Engineer: The binder covers a mostly helical surface of a bacterial SCP2 domain-containing protein, where hydrophobic side chains lie among charged ones.

The target sequence is MALAYGTDEWLQEYNKLVEEGLSTGQPFIIGLPEWVSTYEKLVQADEPYKAAAKTWEGSVVLHILAKPDIGIDRDIYIFMDLWHGDANYFRLVPPEVGEAGAFVITGEYERWKQVINKELETTKGLMQGKLKLKGDLPTIVRAVKAAVRLVELSGMIDTAFPDENPEAPQKIREVLAKAEQLGI

The starting minibinder, 64 residues long, is SIDDFIDDIKTAIKVGLTPKELKVFLEINLDAVKESPEYKKYLEIARKYLKEYAEENGEYDVEL

Predicted structure:
């Protein structure tokens, strides 16, 4: 039985995964707890994002579809708690927590890699159906500046992509196995 | 604000929306300011940017 999301015990175990990942040093594999933690801190410290997102209200969830041949053995939900320019926390979360986010953006791994590499802009991707949205599309479209800055910040992370790094798939599987007790 | 509206248009163009996609973008952003006493100014600005961008891309029938 998984630890209950949101309890002190859940967060303590989650933070252990973050700390273990951080101790290995960069580059960090996209979407793992330490990558997400680094992204959180970049957004928290970024005045251009804070200004662009000053009226934004609602959690944004990046839903990465499973791709087992590169180690992503199940769907990953990255929950970003965003409000009025502040980034409270970014975490991997259980699927039921992710699906309850205000804006859930679903895409295949390749689409998310294109987004981070600035080969696919998120607003354009949503308009073209390359990314799928559960939530209010007009609200996302009106936030184009904030969305662009979030992607710019993700590109500042020294990132390893599992389709380009032969050791990454096994590491992803190991982290996801540990994360099972968290319901992730 | 008018300045924020212009900045959002410039961002949409910079990220490479097509003229048809920019039209949809502008419709969404104009709807958000439809109750503004300055709505006519927002609309005039949107029409100007769309016309110029569409013509630069060879599309003369994309308009608000």
């Amino acid at each position: 039985m998984a630890l209950a999301y949101g309890t002190d015990e859940w967060l303590q175990e989650y933070n252990k995964l973050v700390e273990e990942g951080l101790s290995t040093g960069q580059p960090f594999i996209i979407g793992l707890p330490e990558w997400v933690s680094t992204y959180e801190k970049l957004v928290q410290a970024d005045e251009p994002y804070k200004a662009a997102a000053k009226t934004w209200e609602g959690s944004v969830v990046l839903h990465i579809l499973a791709k087992p041949d590169i180690g992503i053995d199940r769907d990953i939900y990255i929950f970003m708690d965003l409000w009025h320019g502040d980034a409270n926390y970014f975490r991997l979360v259980p699927p039921e927590v992710g699906e309850a986010g205000a804006f859930v953006i679903t895409g295949e791994y390749e689409r998310w890699k294109q987004v981070i590499n600035k080969e696919l802009e998120t607003t354009k991707g949503l308009m073209q159906g390359k990314l799928k949205l559960k939530g209010d599309l007009p609200t996302i479209v009106r936030a184009v500046k904030a969305a662009v800055r979030l992607v710019e910040l993700s590109g500042m992370i020294d990132t390893a992509f599992p389709d380009e790094n032969p050791e990454a798939p096994q590491k992803i599987r190991e982290v996801l196995a540990k994360a099972e007790q968290l319901g992730i | 604000s008018i300045d924020d509206f212009i900045d959002d248009i410039k961002t949409a163009i910079k990220v490479g929306l097509t003229p048809k996609e920019l039209k949809v973008f502008l419709e969404i952003n104009l709807d958000a300011v439809k109750e503004s006493p300055e709505y006519k100014k927002y609309l005039e600005i949107a029409r100007k940017y769309l016309k110029e961008y569409a013509e630069e891309n060879g599309e003369y029938d994309v308009e608000l």

Analyst: The binder meets that surface with its first two helices and the loop between them. Every structure and binding effect here is a computed guess, presumably reasonable but not measured. Each mutant is compared with the parent, the best design so far.

Engineer: In the binder's loop, Leu17 rests against target Lys124. What does Leu17Asp do?

Analyst: It underperforms the parent in silico by a wide margin, with no reliable placement on the target. Aspartate might seem a natural partner for lysine, but leucine probably serves to cover the lysine's hydrocarbon stem.

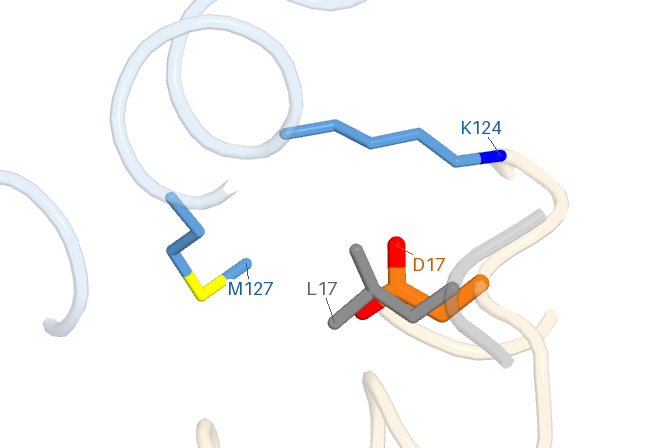
Leu17Asp beside target Lys124 and Met127, with the old side chain gray, the new one orange and target residues blue. Here and below, any dashes link polar atoms that lie close in one sampled model; the description keeps to bonds found in a majority of the models.

Engineer: What about neutral Leu17Asn there, together with Ile28Leu in helix 2, where isoleucine touches target Pro138 and Val141?

Analyst: The pair greatly underperforms in silico, and its docking is uncertain. Asparagine may be too polar, though neither replacement is isolated here.

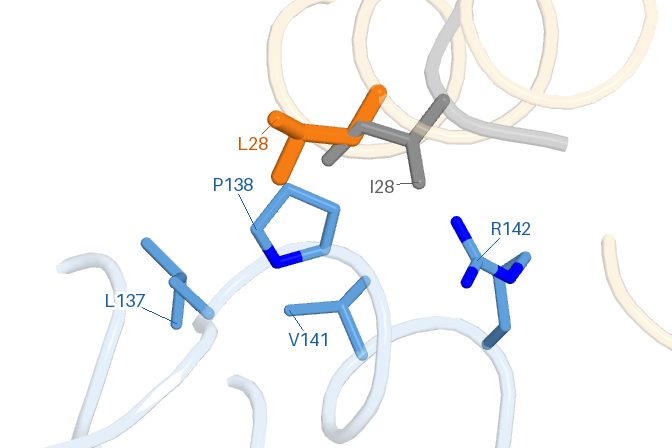
Ile28Leu near target Leu137, Pro138, Val141 and Arg142.

Engineer: Val15 in helix 1 meets target Glu121, and Phe25 in helix 2 covers target Val141 and Val144. How does Val15Leu with Phe25Ala fare?

Analyst: In silico it underperforms severely, leaving no dependable complex. I suspect the loss of the ring over the valines, but Val15Leu could contribute.

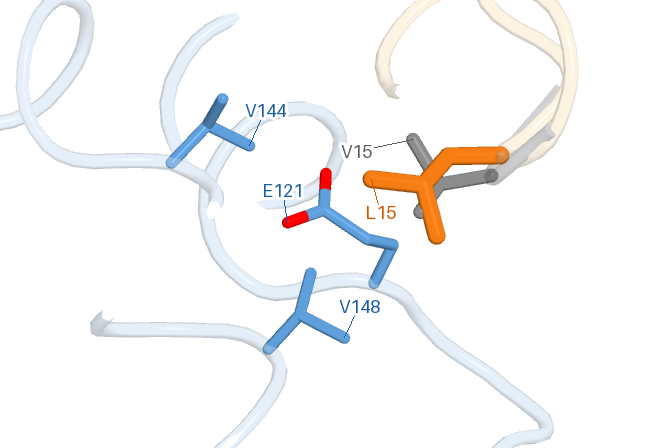
Val15Leu with target Glu121, Val144 and Val148.

Engineer: Glu21 in helix 2 lies against target Lys124, forms a salt bridge with it and hydrogen-bonds to target Gln128. What happens with Glu21Trp plus Phe25Met?

Analyst: This mutant underperforms heavily in silico and has no trustworthy placement. Tryptophan cannot make the salt bridge, and methionine lacks phenylalanine's flat face, so either could be responsible.

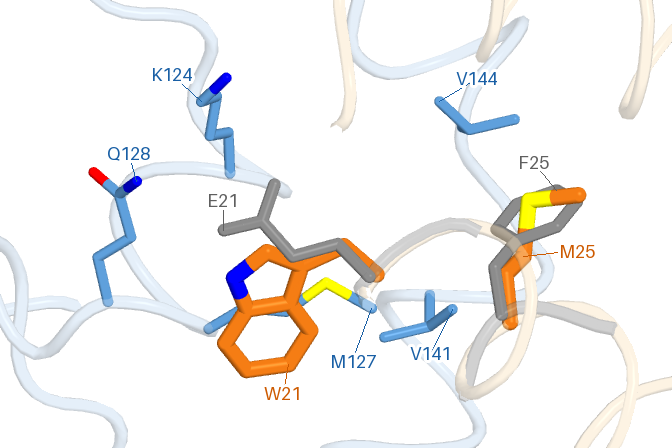
Glu21Trp and Phe25Met laid onto the parent's pose, with target Lys124, Met127, Gln128, Val141 and Val144.

Engineer: And Glu21Ser alone, at that same contact with target Lys124 and Gln128?

Analyst: It greatly underperforms in silico, with the binder's position unresolved. Serine is polar, but probably lacks the reach and charge to hold those partners.

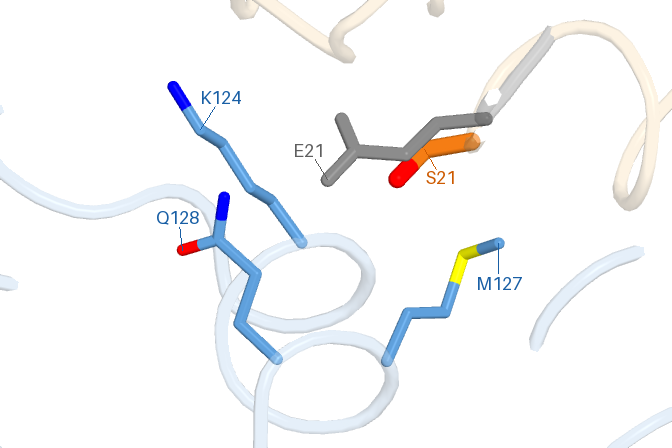
Glu21Ser facing target Lys124, Met127 and Gln128.

Engineer: Back at the loop contact with target Lys124, what does Leu17Val give?

Analyst: A mutant that underperforms sharply in silico and is not docked convincingly. Hydrophobicity alone seems insufficient: valine is shorter, and its branching next to the backbone may not suit the loop.

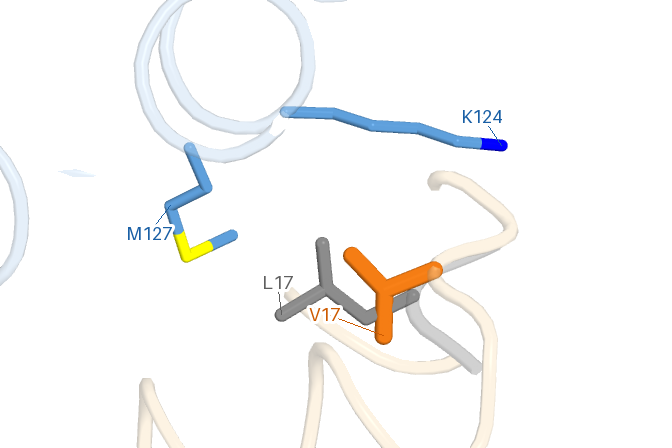
Leu17Val next to target Lys124 and Met127.

Engineer: How about Ile28Val, where the binder sits over target Pro138 and Val141?

Analyst: It underperforms in silico. Valine keeps both contacts, and it and binder Asn29 now touch target Arg142. However, binder Thr11 loses target Lys145, and binder Glu21 loses its salt bridge. The smaller side chain may let the binder shift.

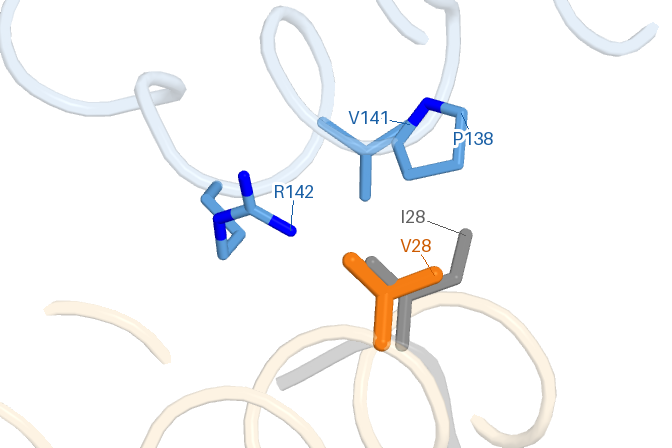
Ile28Val with target Pro138, Val141 and Arg142.

Engineer: What if Leu17Gly replaces the loop leucine beside target Lys124?

Analyst: That underperforms in silico by a large margin, with no credible bound arrangement. Glycine removes the side chain and probably loosens the loop. Together, the replacements here suggest a need for leucine's size and nonpolar shape.

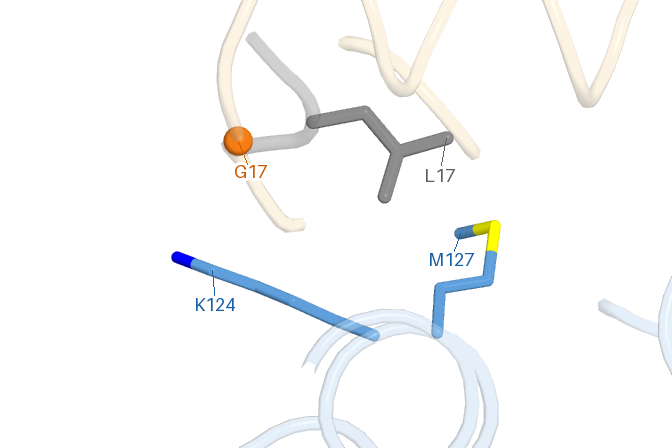
Leu17Gly beside target Lys124 and Met127.

Engineer: Thr11 in helix 1 touches target Val144 and Lys145. What comes of Thr11Ile?

Analyst: It outperforms the parent in silico and is carried forward. The partners stay the same, so the likely gain is that isoleucine, with hydrocarbon in place of a hydroxyl, better matches the valine and the lysine's stem.

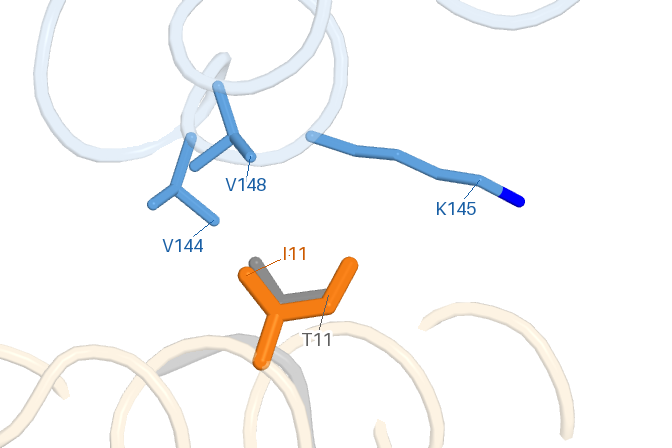
Thr11Ile among target Val144, Lys145 and Val148.

Engineer: In this new parent, Asp31 in helix 2 forms a salt bridge with target Arg142. What about Asp31Lys?

Analyst: The mutant underperforms in silico. Lysine finds no lasting target contact, and presumably trades attraction to the arginine for repulsion.

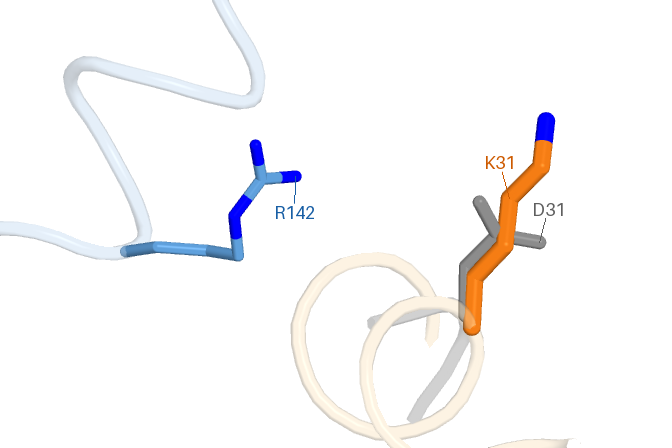
Asp31Lys near target Arg142.

Engineer: Suppose Ile11Thr, against target Val144 and Lys145, comes with Glu35Lys, at a binder loop position with no stable target contact.

Analyst: Together they underperform in silico. Threonine keeps the same neighbors, and Lys35 gains no steady partner. Undoing Thr11Ile could explain the result, while the effect of Glu35Lys alone is unknown.

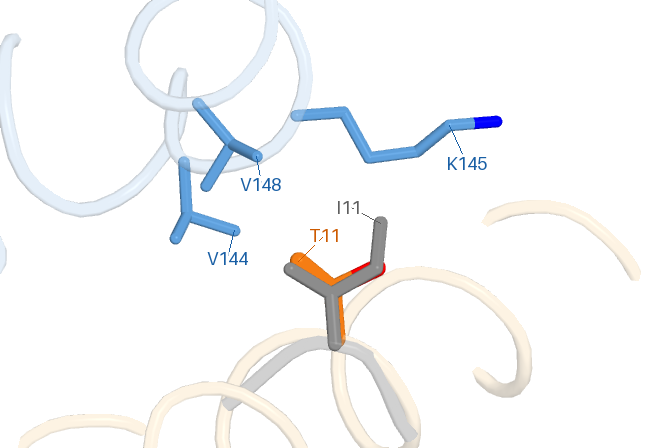
Ile11Thr with target Val144, Lys145 and Val148.

Engineer: Asp8 in helix 1 leans on target Val144. How does Asp8Glu compare?

Analyst: It underperforms the parent in silico. Glutamate only grazes the target from Arg142 to Lys145. Binder Val24 gains contact with target Met127, but binder Glu21 loses its salt bridge. Perhaps the longer side chain fits less snugly and shifts the interface.

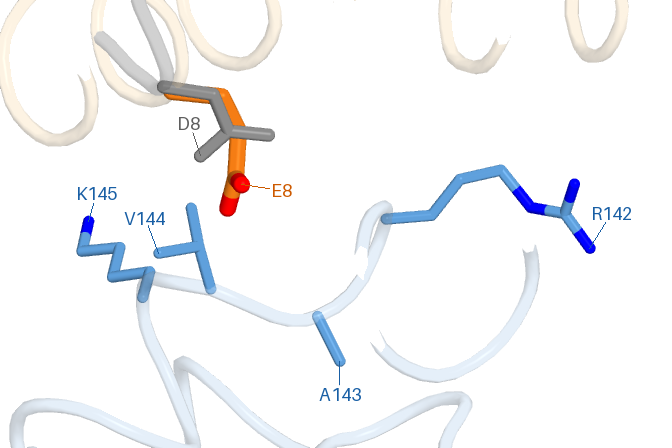
Asp8Glu alongside target Arg142, Ala143, Val144 and Lys145.

Engineer: What does Phe25Asp do, where the binder's ring covers target Val141 and Val144?

Analyst: In silico it underperforms drastically, and no reliable complex emerges. This replacement isolates position 25, and suggests that a small charged group is a poor substitute for a ring against two valines.

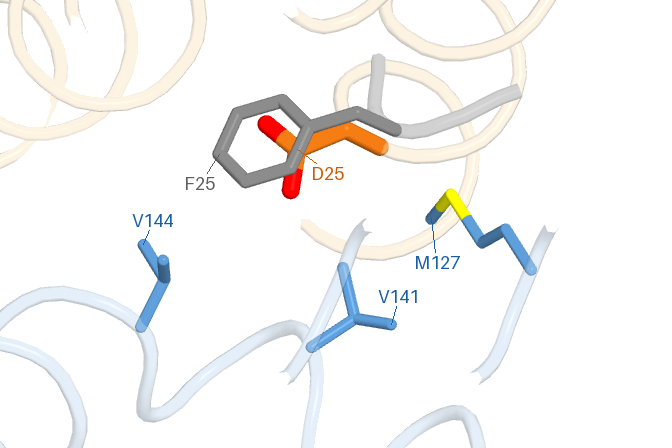
Phe25Asp facing target Met127, Val141 and Val144.

Engineer: Asp7 in helix 1 makes a salt bridge with target Lys145. What follows from Asp7Lys?

Analyst: The mutant underperforms by a wide margin in silico. Lys7 has no persistent target contact, and the bridge from binder Glu21 to target Lys124 also disappears. Repulsion between the lysines at binder position 7 and target position 145 may unsettle the wider interface.

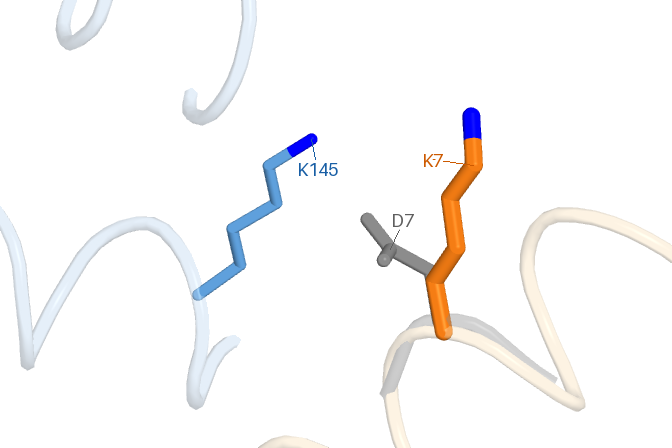
Asp7Lys near target Lys145.

Engineer: In this parent, binder Glu21 touches target Met127 as well as bonding with target Lys124 and Gln128. How does Glu21Ile do?

Analyst: It underperforms severely in silico, with its placement left uncertain. Isoleucine might suit methionine, but supplies neither the salt bridge nor the hydrogen bond. Every replacement tried here removes the negative charge, a plausible common cause.

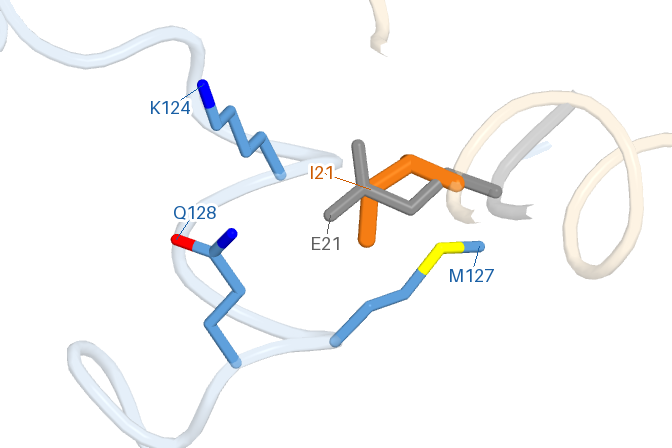
Glu21Ile with target Lys124, Met127 and Gln128.

Engineer: And Asp7Glu, at the binder's salt bridge with target Lys145?

Analyst: That outperforms in silico and joins Thr11Ile in the parent. Glutamate keeps the bridge and also lies against the lysine. Its extra methylene probably adds packing while preserving the attraction that Asp7Lys removes.

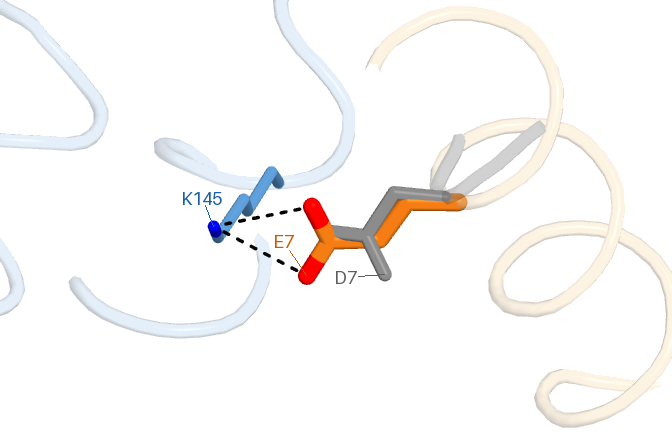
Asp7Glu beside target Lys145.

Engineer: Binder Val15 touches target Glu121. Binder Ile28 now touches target Pro138, Val141 and Arg142, with a backbone hydrogen bond to that arginine. What about Val15Ile with Ile28Phe?

Analyst: The pair outperforms the parent in silico, and both are kept. Ile15 still meets target Glu121. Phe28 reaches target Leu137 and retains Pro138, Val141 and the backbone bond, though it no longer packs against Arg142. Binder Val24 gains target Met127 and binder Asn29 gains target Arg142, while binder Asp31 loses its salt bridge. The ring may cover the hydrophobic patch more fully, but the credit cannot be divided between the replacements.

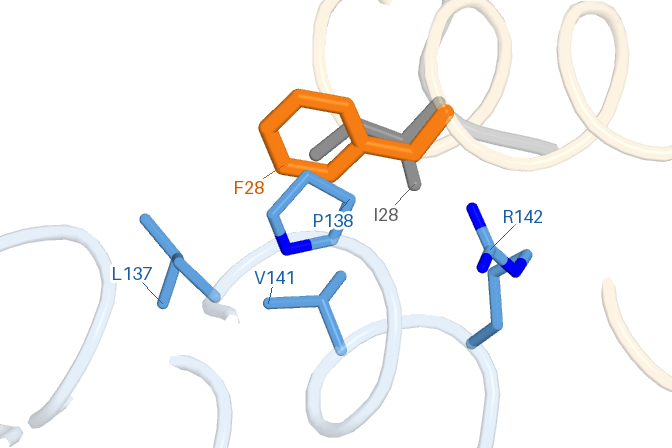
Ile28Phe among target Leu137, Pro138, Val141 and Arg142.

Engineer: Which design is best overall?

Analyst: The one carrying Asp7Glu, Thr11Ile, Val15Ile and Ile28Phe. It far outperforms the starting design in silico, and its interface is predicted with confidence.

Its sequence is SIDDFIEDIKIAIKIGLTPKELKVFLEFNLDAVKESPEYKKYLEIARKYLKEYAEENGEYDVEL

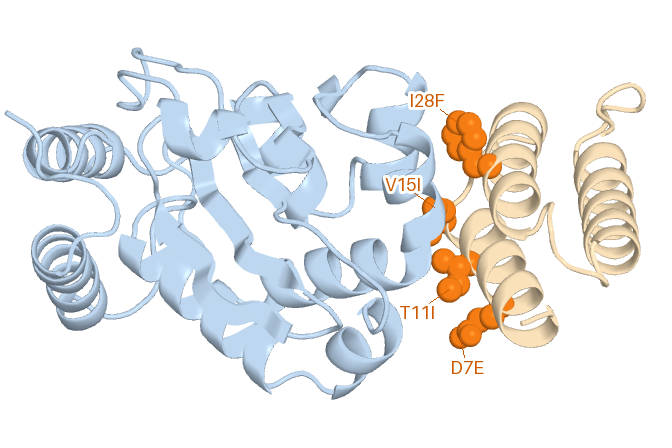
The whole final complex, with the target pale blue, the binder pale orange and side chains that differ from the start as orange spheres.

Engineer: So what does this target want from a binder?

Analyst: The predictions favor a hydrophobic center flanked by acids. In the center, binder Ile11 and Phe25 cover target Val144, with Phe25 also reaching Val141. Binder position 28 seems to want a large hydrophobe over target Pro138 and Val141, although phenylalanine there is supported only together with Ile15. In the loop, leucine is favored at 17, against target Lys124 and Met127.

On the flanks, the predictions favor glutamates at binder positions 7 and 21, paired with target Lys145 and Lys124 respectively, and the shorter aspartate at binder position 8. They argue against lysine at 7 or 31, smaller or polar residues at 17, giving up the ring at 25, shrinking 28 and removing the acid at 21.